# A minibinder against UPF0225 protein THMIRHAS_13470

The starting design was an 85-residue minibinder that laid two strands and their neighbouring loops against UPF0225 protein THMIRHAS_13470, from Piscirickettsiaceae.

Target sequence: MNEINLCPCNSGKLYVDCCQPLHLNAQNALTAEQLMRSRYCAFVLHDADYLLRTWHPRTRPQTIEFEKNIVWTGLNINGRKQGRKKDQQGWVTFVAHYRVVDLEEPPQTGHLHETSFFSRDSAGHWYYEDGQIK

Starting design: MSEERLATATFKRDGRTVRVEVPEEKAEAFREAAQRRLNEHGGGYNHYIALRAGGETDHIFVPYSLTVDEVERILREVAAEVERQ

Modelled complex:
């Protein structure tokens, strides 16, 4: 479990000091950005349980299957609207970079540009609710 | 040669492969319209359609809420739409 030193979310922190406590359910996300970074890392690590439990019940899929030919290679946060510690909702705009490693296709790179919407429940837990691809 | 060129949208899921072709000059219009139609369904994105045009590949992201049949229908409707001008 010590194979990942830096957090995949590109925060500059070690995984154990950044997203791992959230993945282990040892801490709750305090901001929408923190939740977004932890969910990005869950996509990197194929942690479906974390993604489902942080997905708002209104929009949550029943199961998650990961694209096995995508390798996520970086994250840049480009914007935020609300989503601070005292806010009840927030938007985070980001670019996630990836590489396609499909033997039937030429190697390709790409990016996902999304504004994600997050909201809190009555207990104060942040959830991913929806996203808009740009 | 360019008039014969096609862009190919390929979507693979659950052992199924869907392929939809449009004229290469319509590829960007197809990508934009397809992504807009798919975004209407919301609900998160984990799968993609590969759109190959010339030597480049773009991706159109697909929400979890749609079945393979629904994705195919949307892609074919958008293809017909962009070809009509």
């Amino acid at each position: 479990m010590n194979e990942i030193n830096l957090c995949p979310c590109n925060s500059g922190k070690l995984y154990v000091d950044c997203c791992q406590p959230l993945h282990l359910n040892a801490q709750n996300a305090l901001t929408a950005e923190q939740l977004m970074r932890s969910r990005y890392c869950a996509f990197v690590l194929h942690d479906a349980d974390y993604l489902l439990r942080t997905w708002h019940p209104r929009t949550r899929p029943q199961t998650i299957e990961f694209e096995k030919n995508i390798v996520w290679t970086g994250l840049n946060i480009n914007g935020r609207k609300q989503g601070r510690k005292k806010d009840q909702q927030g938007w985070v705009t980001f670019v996630a970079h990836y590489r396609v490693v499909d033997l039937e296709e030429p190697p390709q790179t790409g990016h996902l540009h999304e504004t994600s919407f997050f909201s809190r429940d009555s207990a104060g837990h942040w959830y991913y609710e929806d996203g808009q691809i740009k | 040669m360019s008039e014969e060129r096609l862009a190919t949208a390929t979507f693979k899921r659950d052992g199924r492969t869907v392929r939809v072709e449009v004229p290469e000059e319509k590829a960007e219009a197809f990508r934009e319209a397809a992504q807009r139609r798919l975004n209407e369904h919301g609900g998160g994105y984990n799968h993609y359609i590969a759109l190959r045009a010339g030597g480049e590949t773009d991706h159109i992201f697909v929400p979890y809420s749609l079945t393979v049949d629904e994705v195919e229908r949307i892609l074919r409707e958008v293809a017909a739409e962009v070809e009509r001008q």

Binder strand 3 ran beside target E65, E67 and I70, while strand 4 faced target Y98 and L112. From the loops, Y45 reached target I133 and Y64 rested on target W55, P61 and I64. Residues belong to the binder unless marked as the target's.

All structures and binding effects here were computed, not measured. Each round edited the parent sequence, meaning the best design so far, and was judged against it.

## The strands and the glycine loop

Round 1 tried H47K/F61V. H47 had touched target E65 and hydrogen-bonded to E67, while F61 lay against target Y98, L112 and I133. With these edits, the binder likely ranked far below the parent sequence. No reliable pose emerged. Removing two rings probably cost too much packing, though their shares could not be separated.

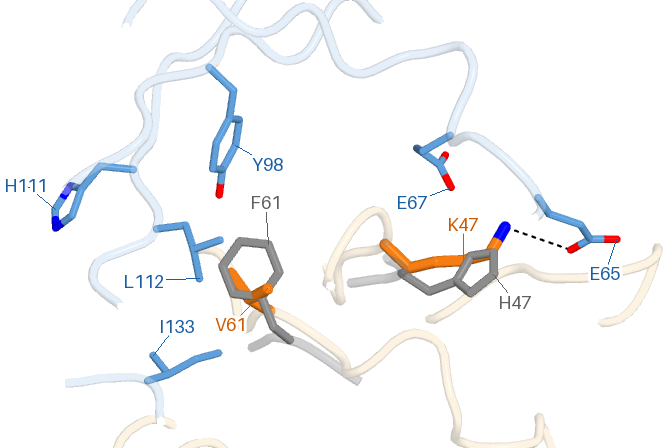
H47K/F61V near target E65, E67, Y98 and L112, with old side chains gray, new ones orange and target residues blue. The close-ups each come from a single predicted structure, whose polar contacts are dashed; some don't hold up in repeat predictions, and the text doesn't count them.

Round 2 made G43Y/G44L. The G43 backbone had hydrogen-bonded to target D130, and G44 grazed target W55 and Y128. According to the model, the pair sharply decreased binding, and the binder could not be placed with confidence. Glycine permits close approaches and unusual backbone angles, which bulky residues may have prevented.

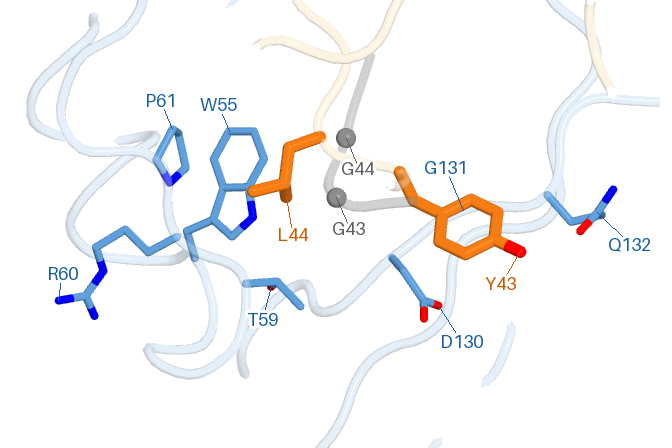
G43Y/G44L beside target W55, D130 and G131.

Round 3 tested N39H/R52E. N39, in helix 1, had only brushed target I133, while R52 formed a salt bridge with target E105. In a word, the prediction was worse. The pose was uncertain, but setting one glutamate opposite another plausibly turned attraction into repulsion.

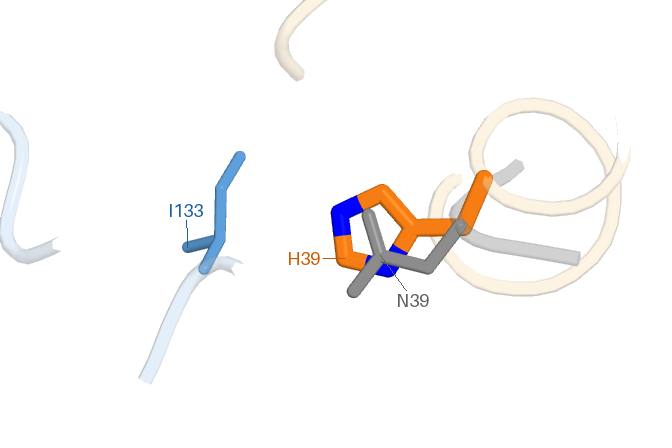
N39H next to target I133.

## Position 45 and the acidic rim

Round 4 brought L6R/Y45W. L6, in strand 1, had no lasting target contact, and Y45 leaned on target I133. The change seemed to do little to predicted binding, and the parent sequence stayed. W45 added target L112 and a hydrogen bond to E114, while R6 engaged nothing. Extra contacts did not guarantee a gain.

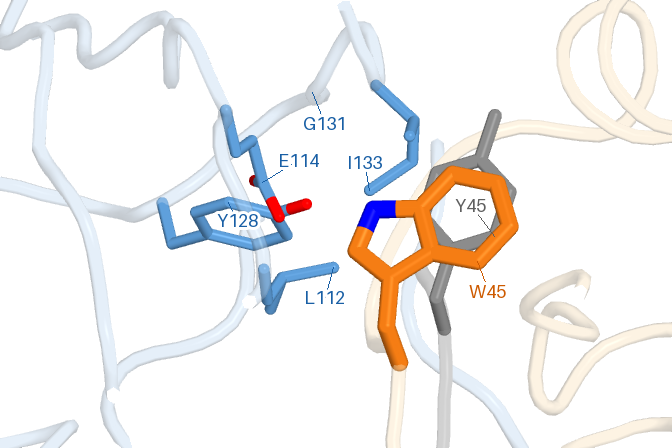
Y45W among target L112, E114 and I133.

Round 5 introduced G43R/Y45L, replacing the glycine bonded to target D130 and the ring on target I133. The variant was expected to lose much of its affinity. It found no dependable pose, perhaps because arginine crowded the loop, leucine covered too little surface, or both.

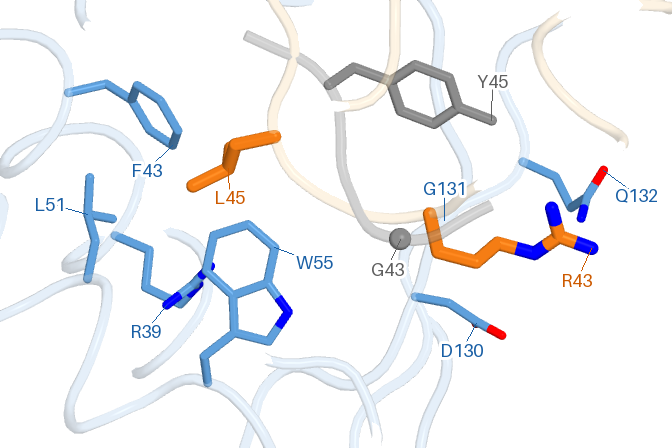
G43R/Y45L near target F43, W55 and D130.

Round 6 combined D14K/Y45W. Loop residue D14 had sat near the like charge of target E65, and Y45 on target I133. This was a predicted gain for binding, and it became the parent sequence. W45 touched target E114, G131 and I133 and hydrogen-bonded to the G131 backbone, while K14 just reached target E65. Since Y45W had been neutral alongside L6R, relief of charge repulsion was a plausible contributor, although neither edit was tested alone.

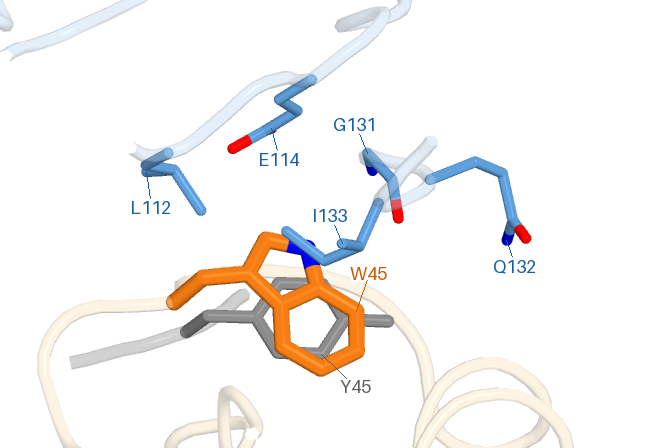
Y45W beside target E114, G131 and I133.

Round 7 tried K12A/H47L. K12, in strand 1, had a salt bridge with target E104, and H47 touched target E65 and hydrogen-bonded to E67. The edited binder likely ranked far below the parent sequence. A12 lost contact and L47 merely skimmed the glutamates. Nonpolar side chains apparently made poor partners for this acidic rim.

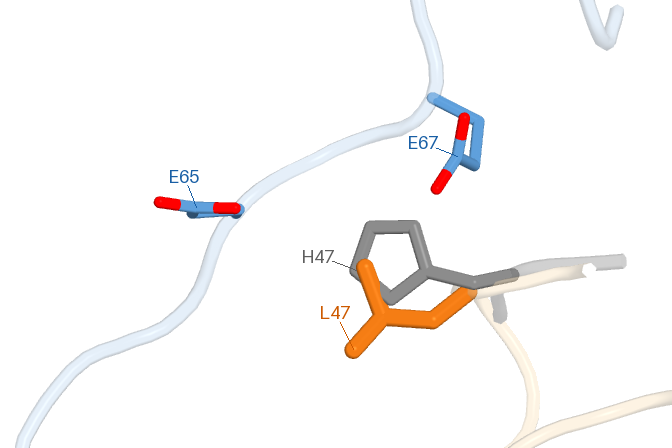
H47L facing target E65 and E67.

## The scaffold and the strand face

Round 8 made P23S/A34L, in strand 2 and helix 1, where neither residue had steadily touched the target. According to the model, the pair increased binding, and it was carried forward. Neither new side chain made contact, but W45 traded target I133 and its bond to G131 for the target rings Y40, F43 and W72. G44 also lost a backbone bond to target Y128. The edits may have acted indirectly, seating tryptophan in an aromatic pocket.

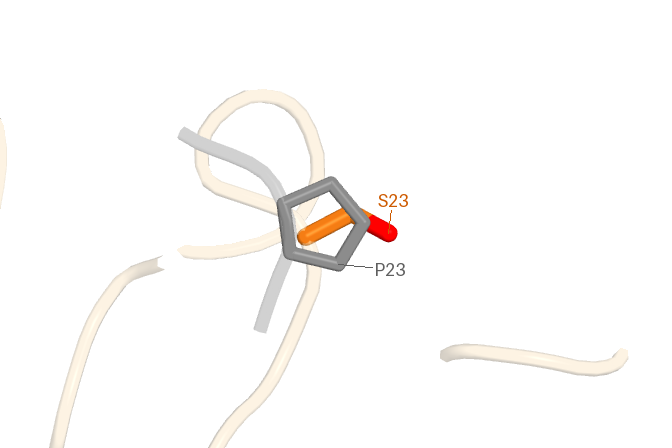
P23S, with no target residue close enough to draw.

Round 9 tested G43L/F61V. G43 had lightly touched target W55, Y128, D130 and G131, and F61 now covered target I70, W72, Y98 and L112. The prediction came out much worse, with no trustworthy pose. The pair probably added bulk where space was tight and removed it where filling was needed.

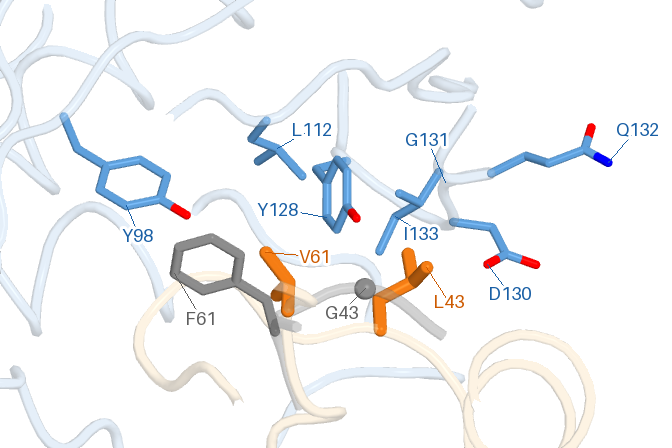
G43L/F61V near target Y98, L112, Y128 and D130.

Round 10 brought K14R/F61L. K14 had by then formed a salt bridge with target E65, and F61 spanned the same hydrophobic patch. The change seemed to hurt predicted binding badly. R14 preserved the bridge, but L61 kept only target Y98 and L112, and W45 left the three target rings. That pointed to leucine as the likelier cause: it was hydrophobic but lacked a ring's reach.

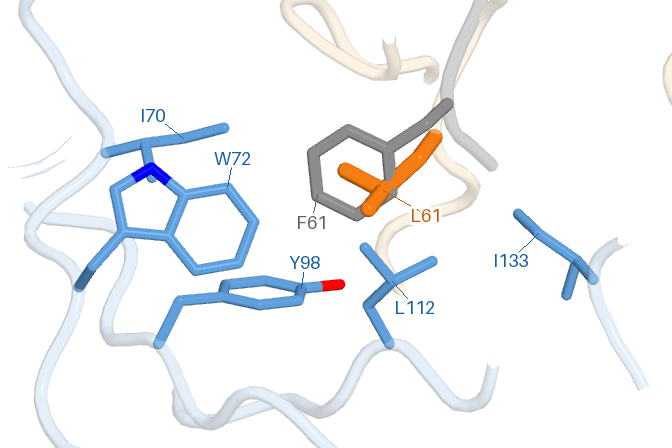
F61L among target I70, W72, Y98 and L112.

Round 11 introduced R37K/D58N, in helix 1 and strand 4, both without persistent target contacts. The variant was expected to gain affinity and became the parent sequence. The new residues also stayed clear of the target. Y64 gained a hydrogen bond to the target E65 backbone, while N46 lost target F66 and Y48 lost a bond to target N69. These shifts did not clearly explain the gain.

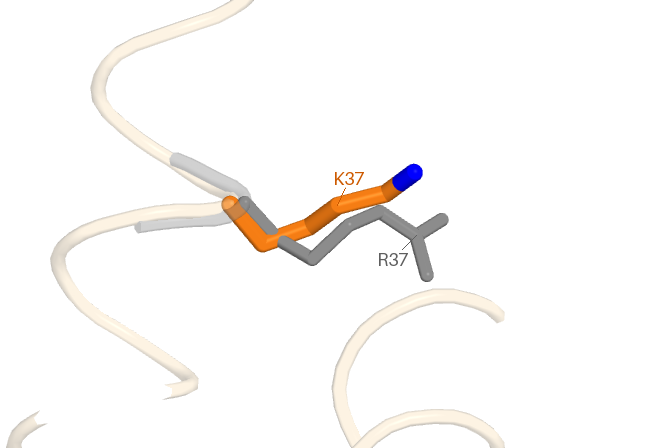
R37K, with no target residue near enough to show.

Round 12 combined Q35L/Y48F. Q35, in helix 1, had rested on target I133, and Y48, in strand 3, on target E67 and I70. This was a large predicted loss for binding. L35 added target K134, F48 exchanged target I70 for V100, and Y64 lost its backbone partner. Removing two polar groups may have shifted how the binder sat.

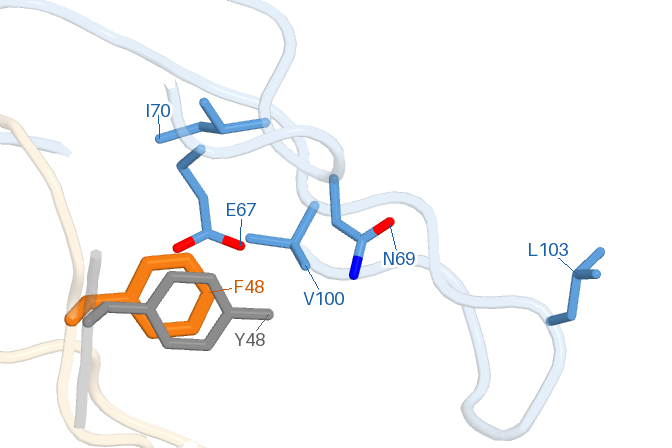
Y48F near target E67, I70 and V100.

## The loops and the target's aromatic surface

Round 13 tried F61L/Y64F. F61 had covered target I70, W72, Y98 and L112. Y64 lay across target F43, W55, P61, I64 and E65, hydrogen-bonding to the E65 backbone. The edited binder likely ranked far below the parent sequence. L61 again lost target I70 and W72, and W45 again left its pocket. F64, lacking a hydroxyl, lost the bond along with target P61 and E65. Because F61L had already accompanied a large drop, the hydroxyl's own value remained uncertain.

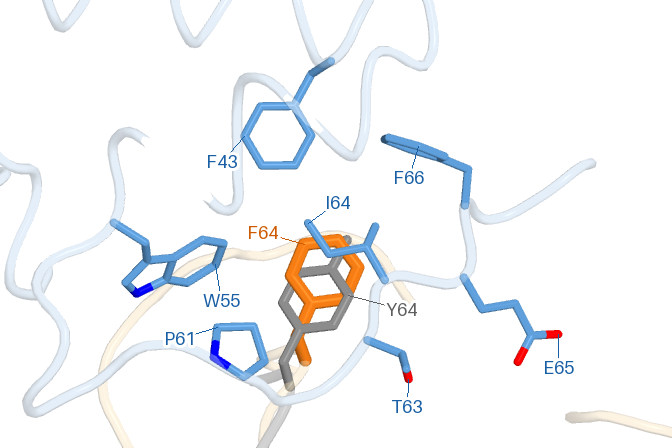
Y64F against target F43, W55, P61, I64 and E65.

Round 14 made W45F/R73E. W45 had nestled among target Y40, F43, W72, F94 and L112 and hydrogen-bonded to E114, while R73, in helix 2, had no stable contact. According to the model, the pair decreased binding. F45 lay instead along target E114 and G131 to I133, and E73 engaged nothing. Phenylalanine, smaller and without the indole NH, probably could not hold the pocket.

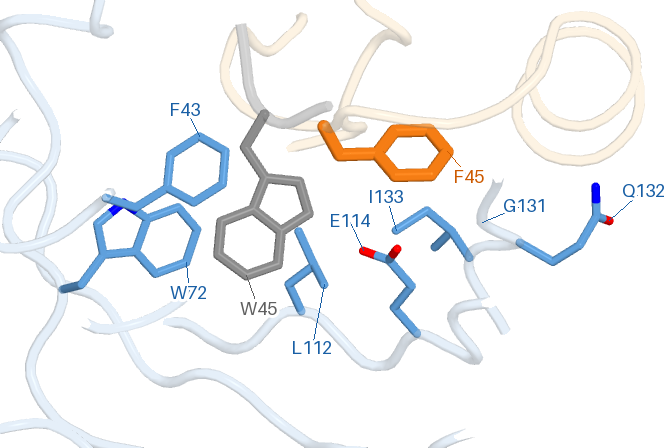
W45F near target W72, E114, G131 and I133.

Round 15 tested H47N/Y64L, replacing the histidine bonded to target E67 and the tyrosine spread between target W55 and E65. In short, the prediction was far worse. N47 hardly reached target E67, and L64 kept only target F43 and W55. Both replacements seemed too short to do the old jobs.

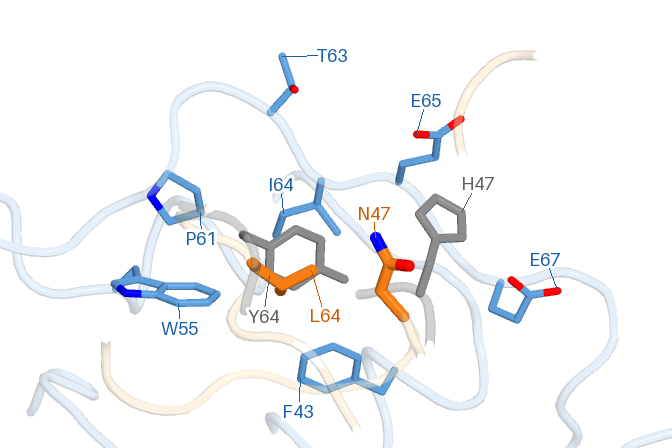
H47N/Y64L near target F43, W55, E65 and E67.

Round 16 brought R31Q/G44V. R31, in helix 1, had grazed target K134, and G44 had grazed target W55 and Y128. The change seemed to hurt predicted binding severely. Q31 lost contact. V44 pressed against target F43, W55 and Y128, but W45 lost the three target rings, suggesting that valine's new contacts displaced more valuable ones.

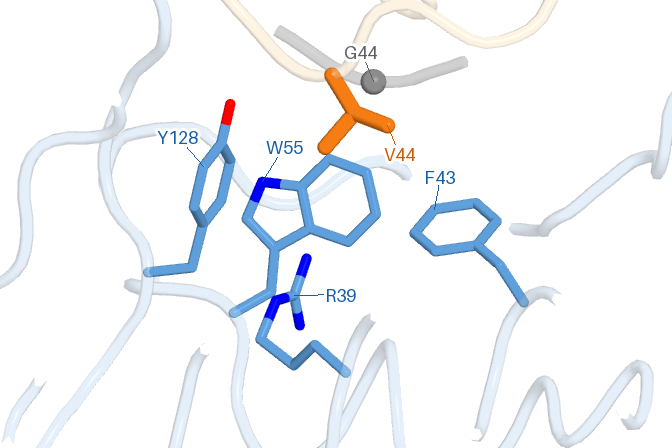
G44V among target F43, W55 and Y128.

Round 17 introduced H47S/Y64K, at the residues bonded to target E67 and the target E65 backbone. The variant was expected to lose a great deal of affinity, and no pose was convincing. Serine probably fell short of its partner, while lysine offered no flat face to target W55.

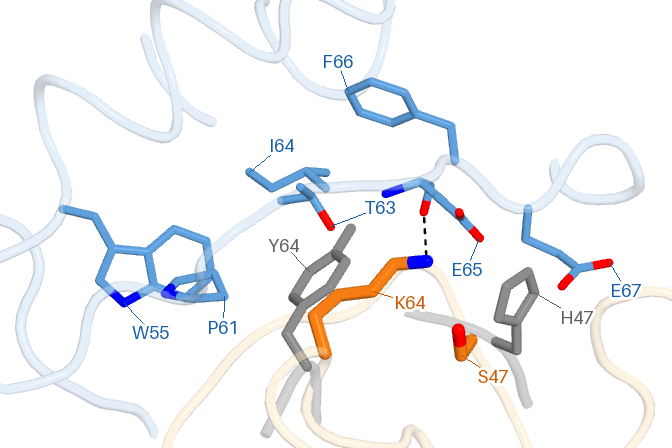
H47S/Y64K near target W55, E65 and E67.

Round 18 combined F61Y/Y64M. F61 had filled the patch around target W72 and Y98, and Y64 the one around target W55. This was a large predicted loss for binding. Y61 hydrogen-bonded to target Y98 and the H111 backbone but gave up target I70 and W72. M64 kept only target F43, W55 and I64, and W45 lost target Y40 and F43. The new polar bonds apparently could not repay the lost packing.

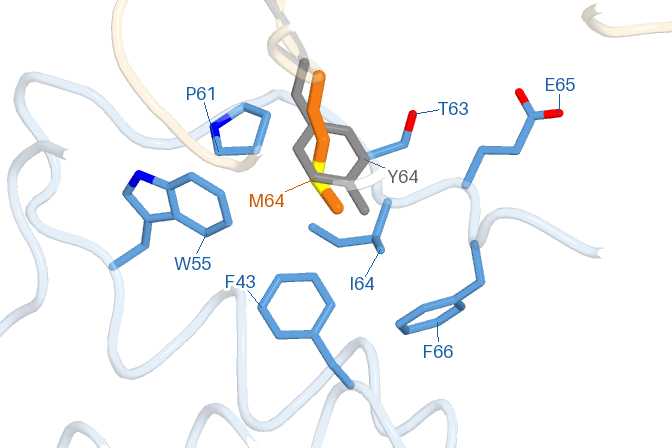
Y64M beside target F43, W55 and I64.

Round 19 tried H59M/Y64H. H59, in strand 4, had touched target Y98, V100 and Q108, hydrogen-bonding to Q108, while Y64 reached from target F43 to E65. The edited binder likely ranked below the parent sequence. M59 lost target Q108, and H64 kept only target W55 and P61. The drop was milder than in other rounds editing Y64, perhaps because histidine retained a polar ring, though the accompanying edits differed.

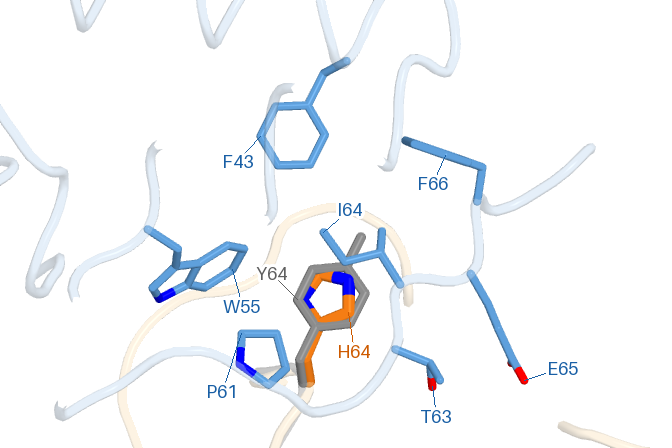
Y64H near target W55, P61 and E65.

## What the target wants

The best design came from round 11. It carried D14K, P23S, A34L, R37K, Y45W and D58N, and its predicted binding was far better than the start's, with a confidently modelled interface.

Final design: MSEERLATATFKRKGRTVRVEVSEEKAEAFREALQRKLNEHGGGWNHYIALRAGGETNHIFVPYSLTVDEVERILREVAAEVERQ

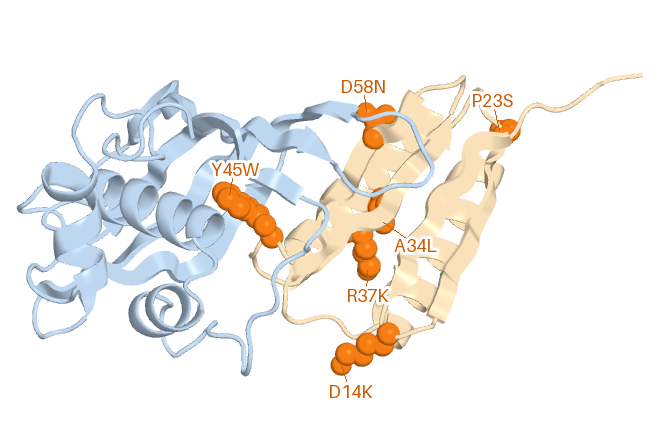
The final complex, with the target pale blue, the binder pale orange and side chains changed from the start as orange spheres.

Edits always came in pairs, so preferences at single positions were inferences. The predictions favored three aromatic anchors: tryptophan at 45 among target Y40, F43 and W72, phenylalanine at 61 across target I70, W72, Y98 and L112, and tyrosine at 64, resting on target W55 and bonding to the E65 backbone.

Around these, they favored polar rings at H47, Y48 and H59, and positive charge facing the target's glutamates. In the final model, R13 paired with target E65 and R52 with target E105. They disfavored acids opposite that rim, smaller replacements for the anchors, and any of the side chains tried at G43 or G44. New contacts were generally a poor trade when they came with W45 leaving its pocket.